User: The target is a bacterial FtsK gamma domain-containing protein.

Target sequence: MLGDGQVIGATGLPEADSEGAGGESDALYDQAVRIVTESRRASISGVQRRLKIGYNRAARLIEVMEAAGIVSGPSHNGNREVLAPPPPKD

Starting antibody Fv, numbered sequentially along each chain: VH: QVQLQQSGPRLVRPSQTLSLTCAISGDPSKSWINIYSWIRQSPSRGLEWLGRTRPHLPGFNDYAVSVKSRITVNPDTSRNQFTLQLNSVTPEDTALYYCARIDQSMQAFAIWGQGTLVTVSS VL: QSALTQPASVSGSPGQSITISCTGTSSDIKLMKYLSWYQQHPDKAPKVLLYEVTKRASGVSSRFSGSKSGNTASLTISGLQAEDQADYHCSSVLNGRTFVFGGGTKLTVL

All structures and outcomes here are computed predictions, with no experimental check. What does light K30L do?

Reply: It brings a large predicted gain and becomes the working design. Light Lys30, in CDR-L1, has no steady target contact, whereas leucine rests against target Glu66. The nonpolar side chain probably benefits from covering the carbon stretch of that glutamate.

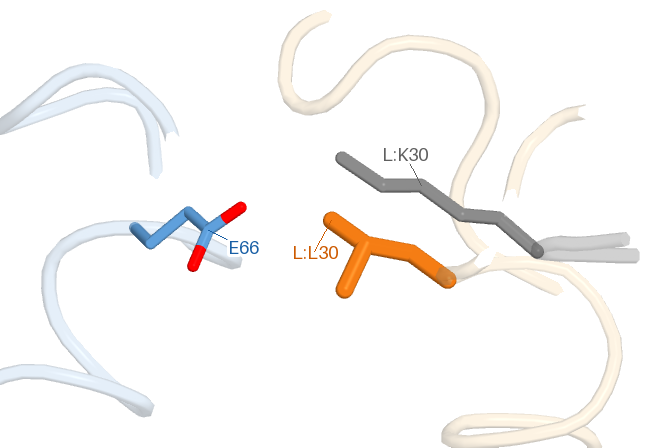
Light K30L beside target Glu66, with the old side chain gray, the new one orange and the target blue. Here and below, any dashes link polar atoms that lie close in one sampled model; only those that persist from model to model count as bonds in the text.

User: What about heavy W32M/F60M?

Reply: The modelled interaction gets much weaker. Heavy Trp32, in CDR-H1, spans target Asp30, Val33 and Arg34 on a helix and Pro87 and Pro88 on a loop. Methionine keeps only the helix contacts. In CDR-H2, heavy Met60 loses the phenylalanine's contact with target Leu83. Either missing ring could account for the loss.

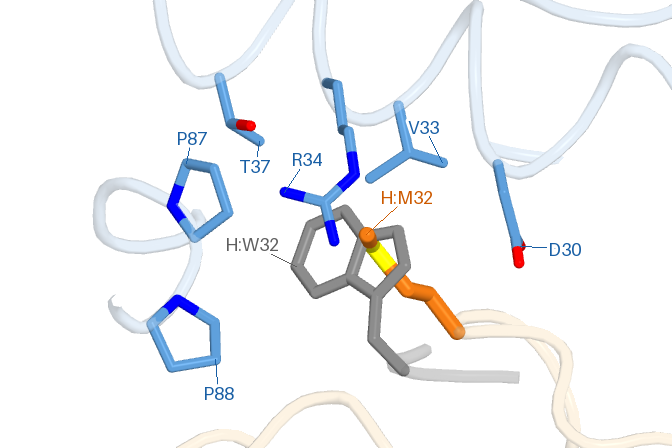
Heavy W32M with target Asp30, Val33, Arg34, Pro87 and Pro88.

User: And heavy W32L with light Y34F?

Reply: Computed binding goes down sharply. Heavy Leu32 retains target Val33, Arg34 and Pro87 but misses Asp30 and Pro88. Light Phe34 still meets target Ala67, but lacks the hydroxyl that bonds to the backbone of Glu63. Heavy Gln104 also loses its hydrogen bond to target Tyr29.

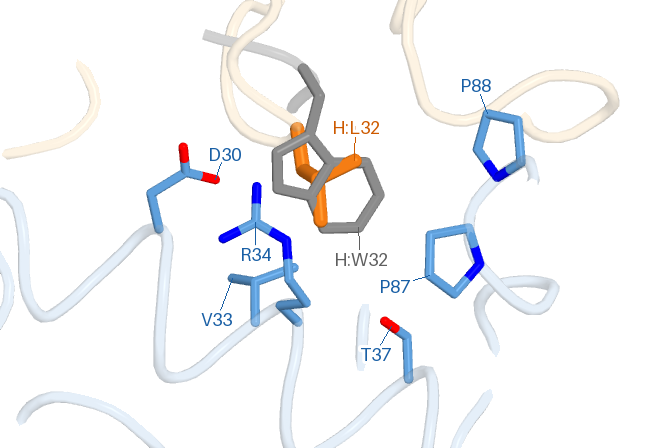
Heavy W32L with target Asp30, Val33, Arg34, Pro87 and Pro88.

User: How does heavy W32L do alone?

Reply: It is far inferior by the score. The antibody cannot be placed reliably, so the new contacts are unknown. In this background, the tryptophan's broad reach from target helix to loop seems to be needed.

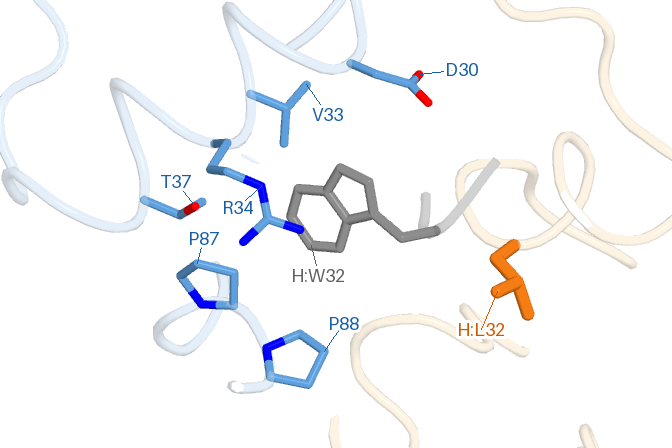
Heavy W32L, laid onto the earlier pose, near target Val33, Arg34 and Pro87.

User: What happens with heavy I35L and light G96L?

Reply: The predicted effect is strongly negative. Heavy Ile35 only grazes target Ala68, while light Gly96, in CDR-L3, forms a backbone-to-backbone hydrogen bond with target Gly69. A side chain might disturb that close approach, but the variant's placement is too uncertain to tell.

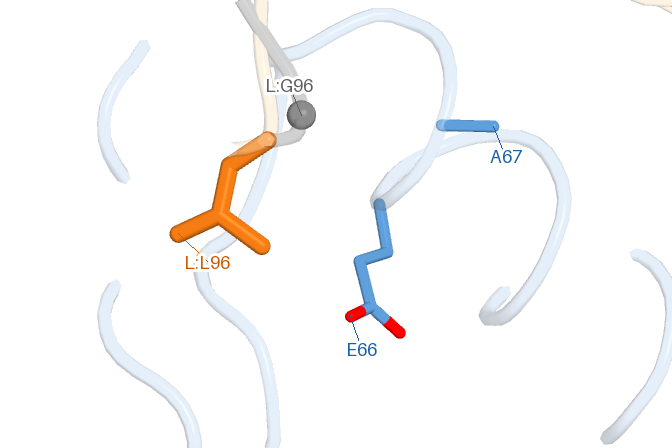
Light G96L, laid onto the earlier pose, near target Glu66 and Ala67.

User: How about heavy H56F/Q107Y?

Reply: That is a large predicted loss. Heavy His56 brushes target Pro88, and heavy Gln107, in CDR-H3, lies against target Ala67. Tyrosine may be too bulky beside that helix, though there is no dependable structure to show it.

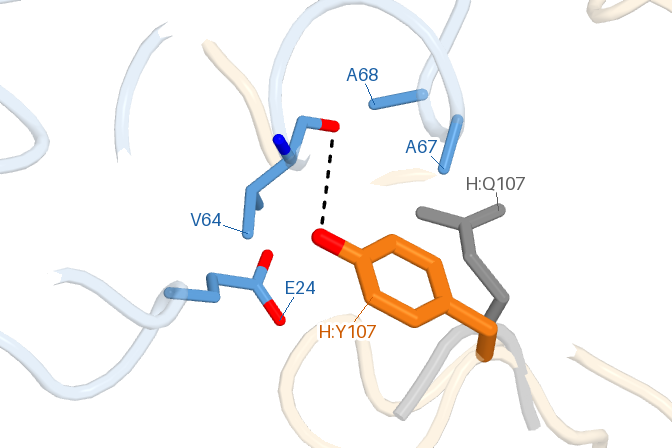
Heavy Q107Y with target Glu24, Val64, Ala67 and Ala68.

User: And heavy H56L by itself?

Reply: Computed binding goes far down, and the complex has no reliable arrangement. The histidine's faint contact with target Pro88 does not explain so large an effect.

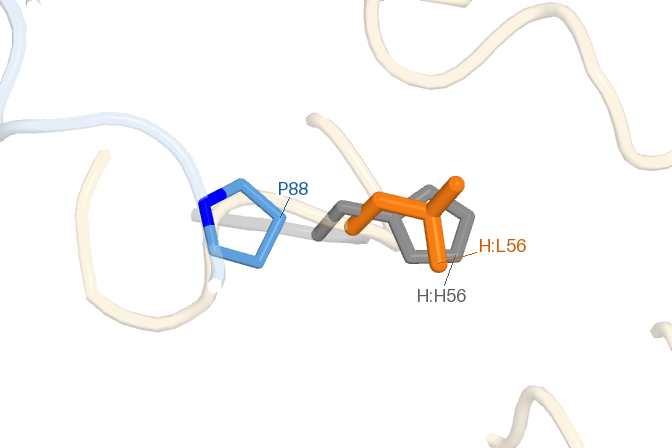
Heavy H56L near target Pro88.

User: What does heavy I33H/D103K give?

Reply: It gives a much weaker modelled interaction. Heavy Ile33 sits against target Tyr29, Asp30 and Val33. Histidine adds a hydrogen bond to Asp30 but gives up Val33. Heavy Lys103 removes the aspartate's like-charge contact with target Glu24, yet only skims Glu15. Lost nonpolar packing may outweigh the charge relief, but the edits are not separated.

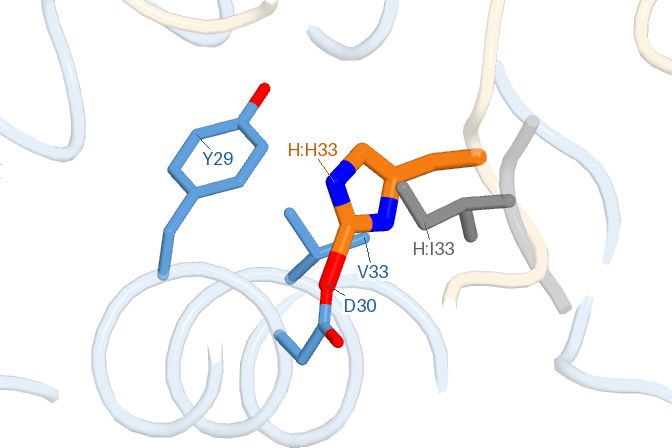
Heavy I33H with target Tyr29, Asp30 and Val33.

User: What about heavy R54K with light G96D?

Reply: By the score, this design is far inferior. Both original residues hydrogen-bond to the target backbone where a helix ends, heavy Arg54 to Ala68 and light Gly96 to Gly69. Either bond might be disrupted, but the new contacts cannot be read with confidence.

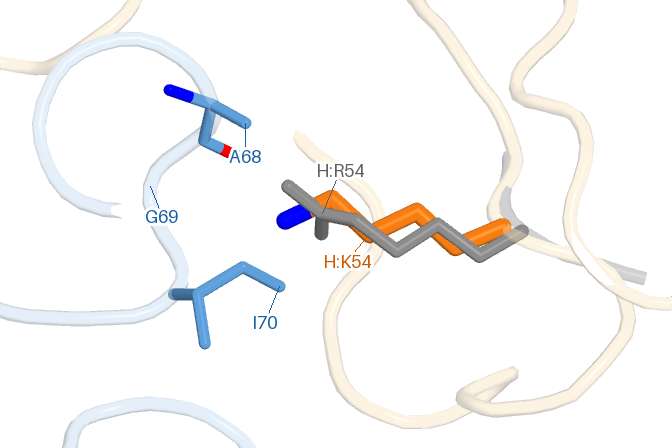
Heavy R54K, laid onto the earlier pose, near target Ala68, Gly69 and Ile70.

User: How does heavy Q104I fare?

Reply: The predicted loss is large. Heavy Gln104 hydrogen-bonds to target Tyr29 and touches Ala68. Isoleucine lies against Tyr29 and Val64 but forfeits the bond and the Ala68 contact, and heavy Ile33 comes off target Val33. Simply making this position nonpolar appears insufficient.

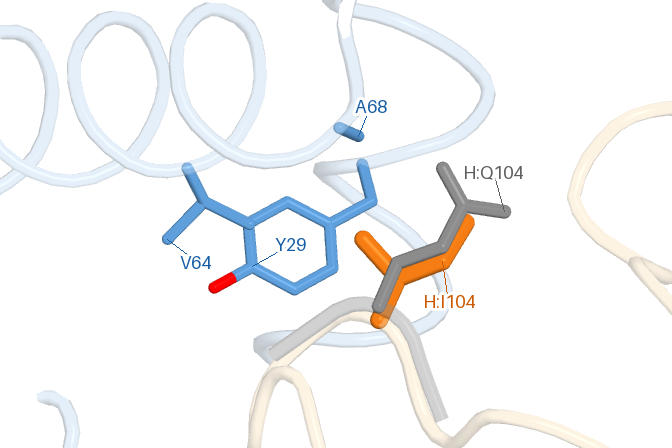
Heavy Q104I with target Tyr29, Val64 and Ala68.

User: And heavy D103M with light K33Y?

Reply: The modelled interaction becomes far weaker, with no trustworthy placement. The edits remove like-charge pairings of heavy Asp103 with target Glu24 and light Lys33 with target Arg60. They also remove that lysine's salt bridge to target Glu63, which may matter more.

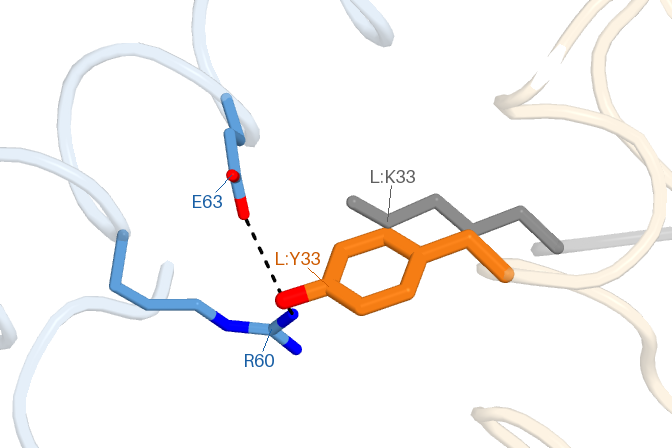
Light K33Y with target Arg60 and Glu63.

User: What comes of heavy H56W with light G96R?

Reply: Computed binding goes down. Heavy Trp56 only grazes target Pro88, as histidine does. Light Arg96 trades the backbone bond with target Gly69 for a salt bridge to Glu66, while light Leu30 loses its contact with that same glutamate. The new bridge seems to displace useful interactions.

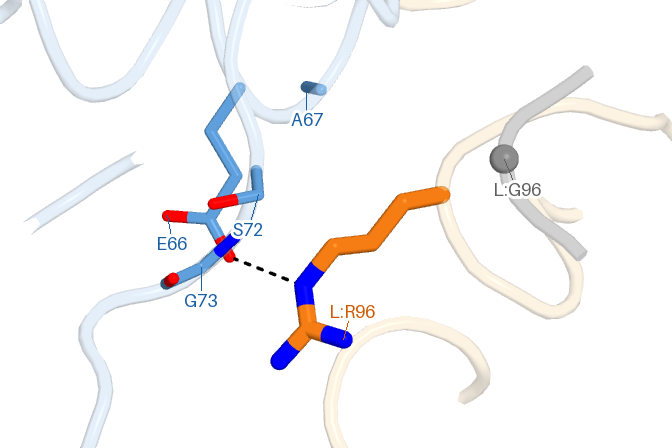
Light G96R with target Glu66, Ala67, Ser72 and Gly73.

User: How about heavy R54S/Q107L?

Reply: The predicted effect is negative. Heavy Leu107 covers target Val64 and Ala68 as well as Ala67, but heavy Ser54 loses the arginine's bond to target Ala68 and finds no steady replacement. The antibody shifts, parting heavy Trp32 from target Pro88 and heavy Ile33 from target Val33. The added packing apparently fails to compensate.

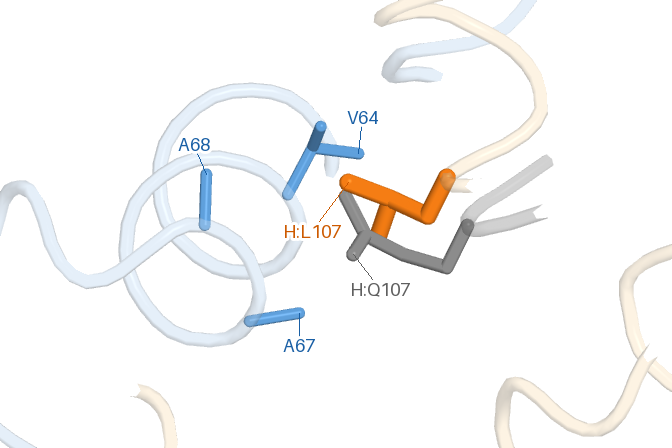
Heavy Q107L with target Val64, Ala67 and Ala68.

User: What does heavy W32L/Q104F do?

Reply: The modelled interaction gets stronger, and both edits join light K30L in the working design. Heavy Phe104 gives up the hydrogen bond to target Tyr29 but touches Tyr29, Val33, Val64 and Ala68, bridging two helices. Heavy Leu32 keeps target Val33, Arg34 and Pro87 and makes a backbone hydrogen bond to Asp30. Heavy Leu57 and Pro58 now meet target Pro87 and Pro88, respectively.

Since heavy W32L alone is a large predicted loss, the phenylalanine probably drives the gain or makes the leucine acceptable, although heavy Q104F is not seen alone.

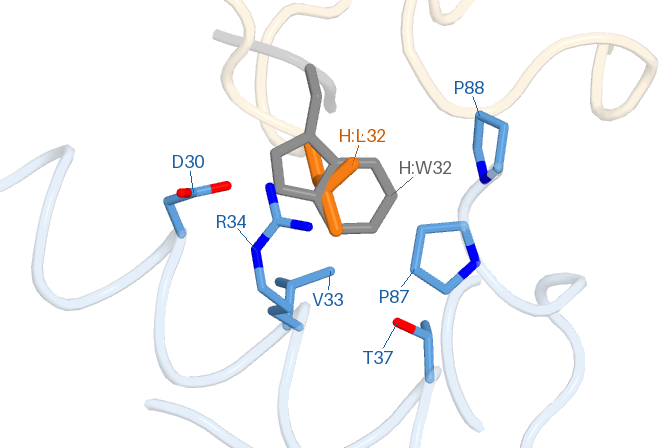
Heavy W32L with target Asp30, Val33, Arg34, Pro87 and Pro88.

User: And heavy R54N/F104L?

Reply: Computed binding drops steeply. Heavy Leu104 keeps target Tyr29, Val64 and Ala68 but no longer reaches Val33. Heavy Asn54 loses the bond to the target backbone, and the antibody shifts. Either smaller side chain could be responsible.

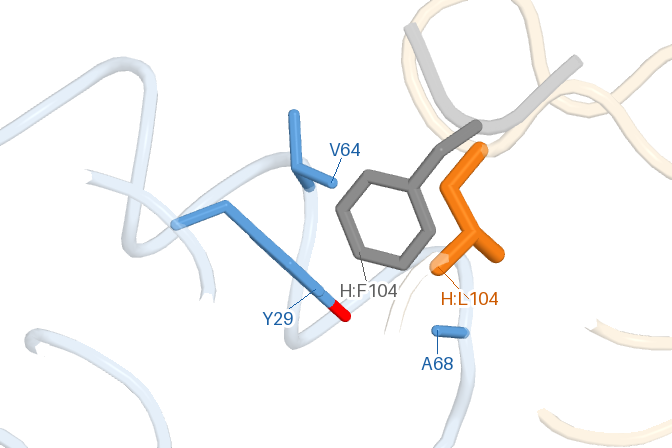
Heavy F104L, with the old binder laid onto the new pose, near target Tyr29, Val64 and Ala68.

User: What about heavy R54F/M106S?

Reply: This design is superior by the score and becomes the working design. Heavy Phe54 exchanges the arginine's bond to target Ala68 for contact with Ile70. As the antibody shifts, heavy Phe60 leaves target Leu83 and also meets Ile70, and light Arg97 reaches target Gly69.

Two rings covering a nonpolar loop residue plausibly explain the gain. Heavy position 106 has no steady target contact before or after, though an indirect contribution remains possible.

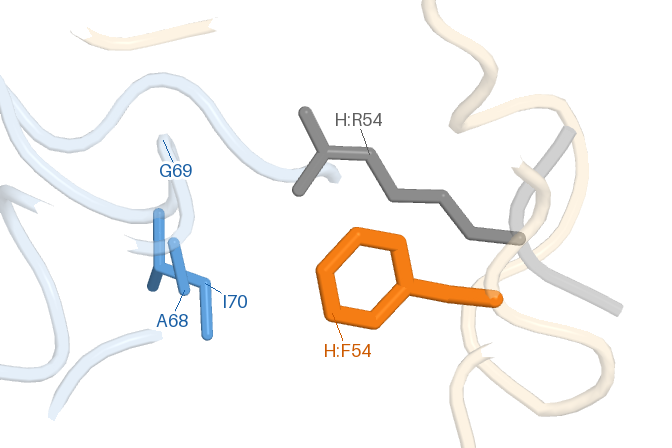
Heavy R54F with target Ala68, Gly69 and Ile70.

User: How does heavy H56F fare here?

Reply: Predicted binding is essentially unchanged, so the working design keeps histidine. Either ring only skims target Pro87 and Pro88. Heavy Ser31 loses its hydrogen bond to target Asp30, and light Arg97 leaves target Gly69, at no evident net cost.

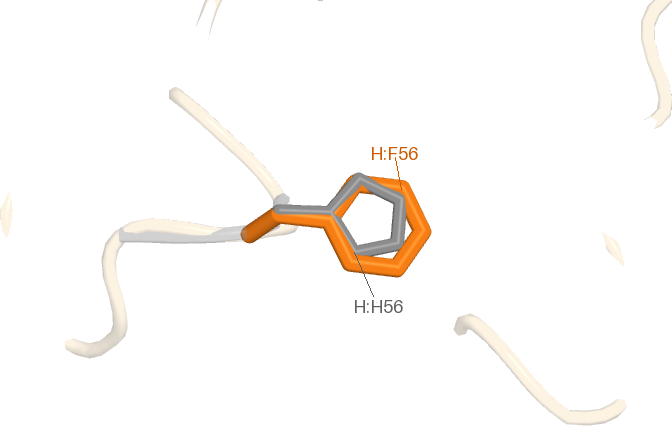
Heavy H56F, with the old binder laid onto the new pose and no target residue close enough to draw.

User: And heavy S105R/Q107A?

Reply: It is a predicted loss. Heavy Arg105 keeps the serine's contact with target Tyr29, adds a hydrogen bond to it and reaches Pro14. Heavy Ala107, however, gives up most of the glutamine's contact with target Ala67 and Ala68. The antibody shifts, and heavy Ile33 leaves target Asp26 and Val33. These losses may outweigh the additions.

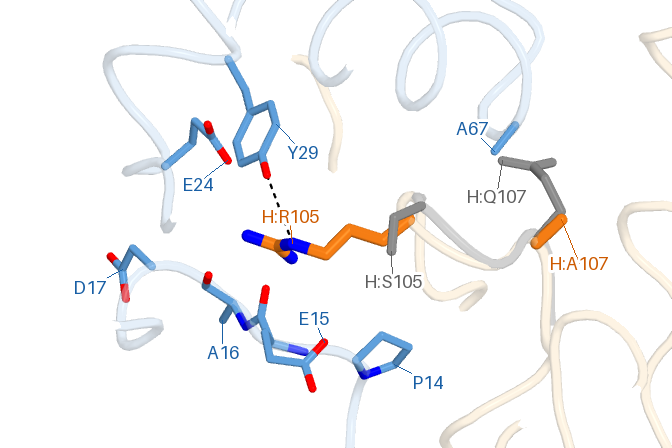
Heavy S105R/Q107A, with the old binder laid onto the new pose, near target Pro14, Tyr29 and Ala67.

User: Which design is best overall, and what does this target want from a binder?

Reply: The best carries light K30L and heavy W32L/R54F/Q104F/M106S. Its modelled interaction is much stronger than that of the start, and its interface is confidently predicted.

Its sequence: VH: QVQLQQSGPRLVRPSQTLSLTCAISGDPSKSLINIYSWIRQSPSRGLEWLGRTFPHLPGFNDYAVSVKSRITVNPDTSRNQFTLQLNSVTPEDTALYYCARIDFSSQAFAIWGQGTLVTVSS VL: QSALTQPASVSGSPGQSITISCTGTSSDILLMKYLSWYQQHPDKAPKVLLYEVTKRASGVSSRFSGSKSGNTASLTISGLQAEDQADYHCSSVLNGRTFVFGGGTKLTVL

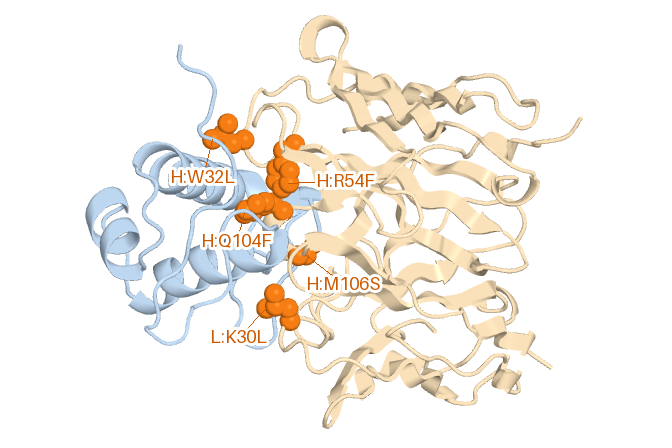
The whole final complex, with the target pale blue, the binder pale orange and side chains that differ from the start as orange spheres.

The predictions favor nonpolar coverage of two target helices and the neighboring loops. At heavy 104 they favor phenylalanine, which in this design touches target Tyr29, Val33, Val64, Met65, Ala68 and Ile70. Phenylalanines at heavy 54 and 60 suit target Ile70, and leucine at light 30 suits target Glu66 and Ala67. Heavy 32 and 33 supply hydrophobic side chains around target Val33, with leucine at 32 succeeding only alongside heavy Phe104.

Around that core, the favored design retains heavy Gln107 and light Tyr34 against target Ala67, plus salt bridges from light Lys33 to target Glu63 and from light Glu52 to target Arg60.

The predictions argue against isoleucine at heavy 104 and leucine at heavy 56. Less certainly, because those edits come in pairs, they disfavor short polar residues at heavy 54 and replacements for light Gly96 or heavy Gln107. They also give little reason to add a hydrogen bond or salt bridge at the expense of existing packing.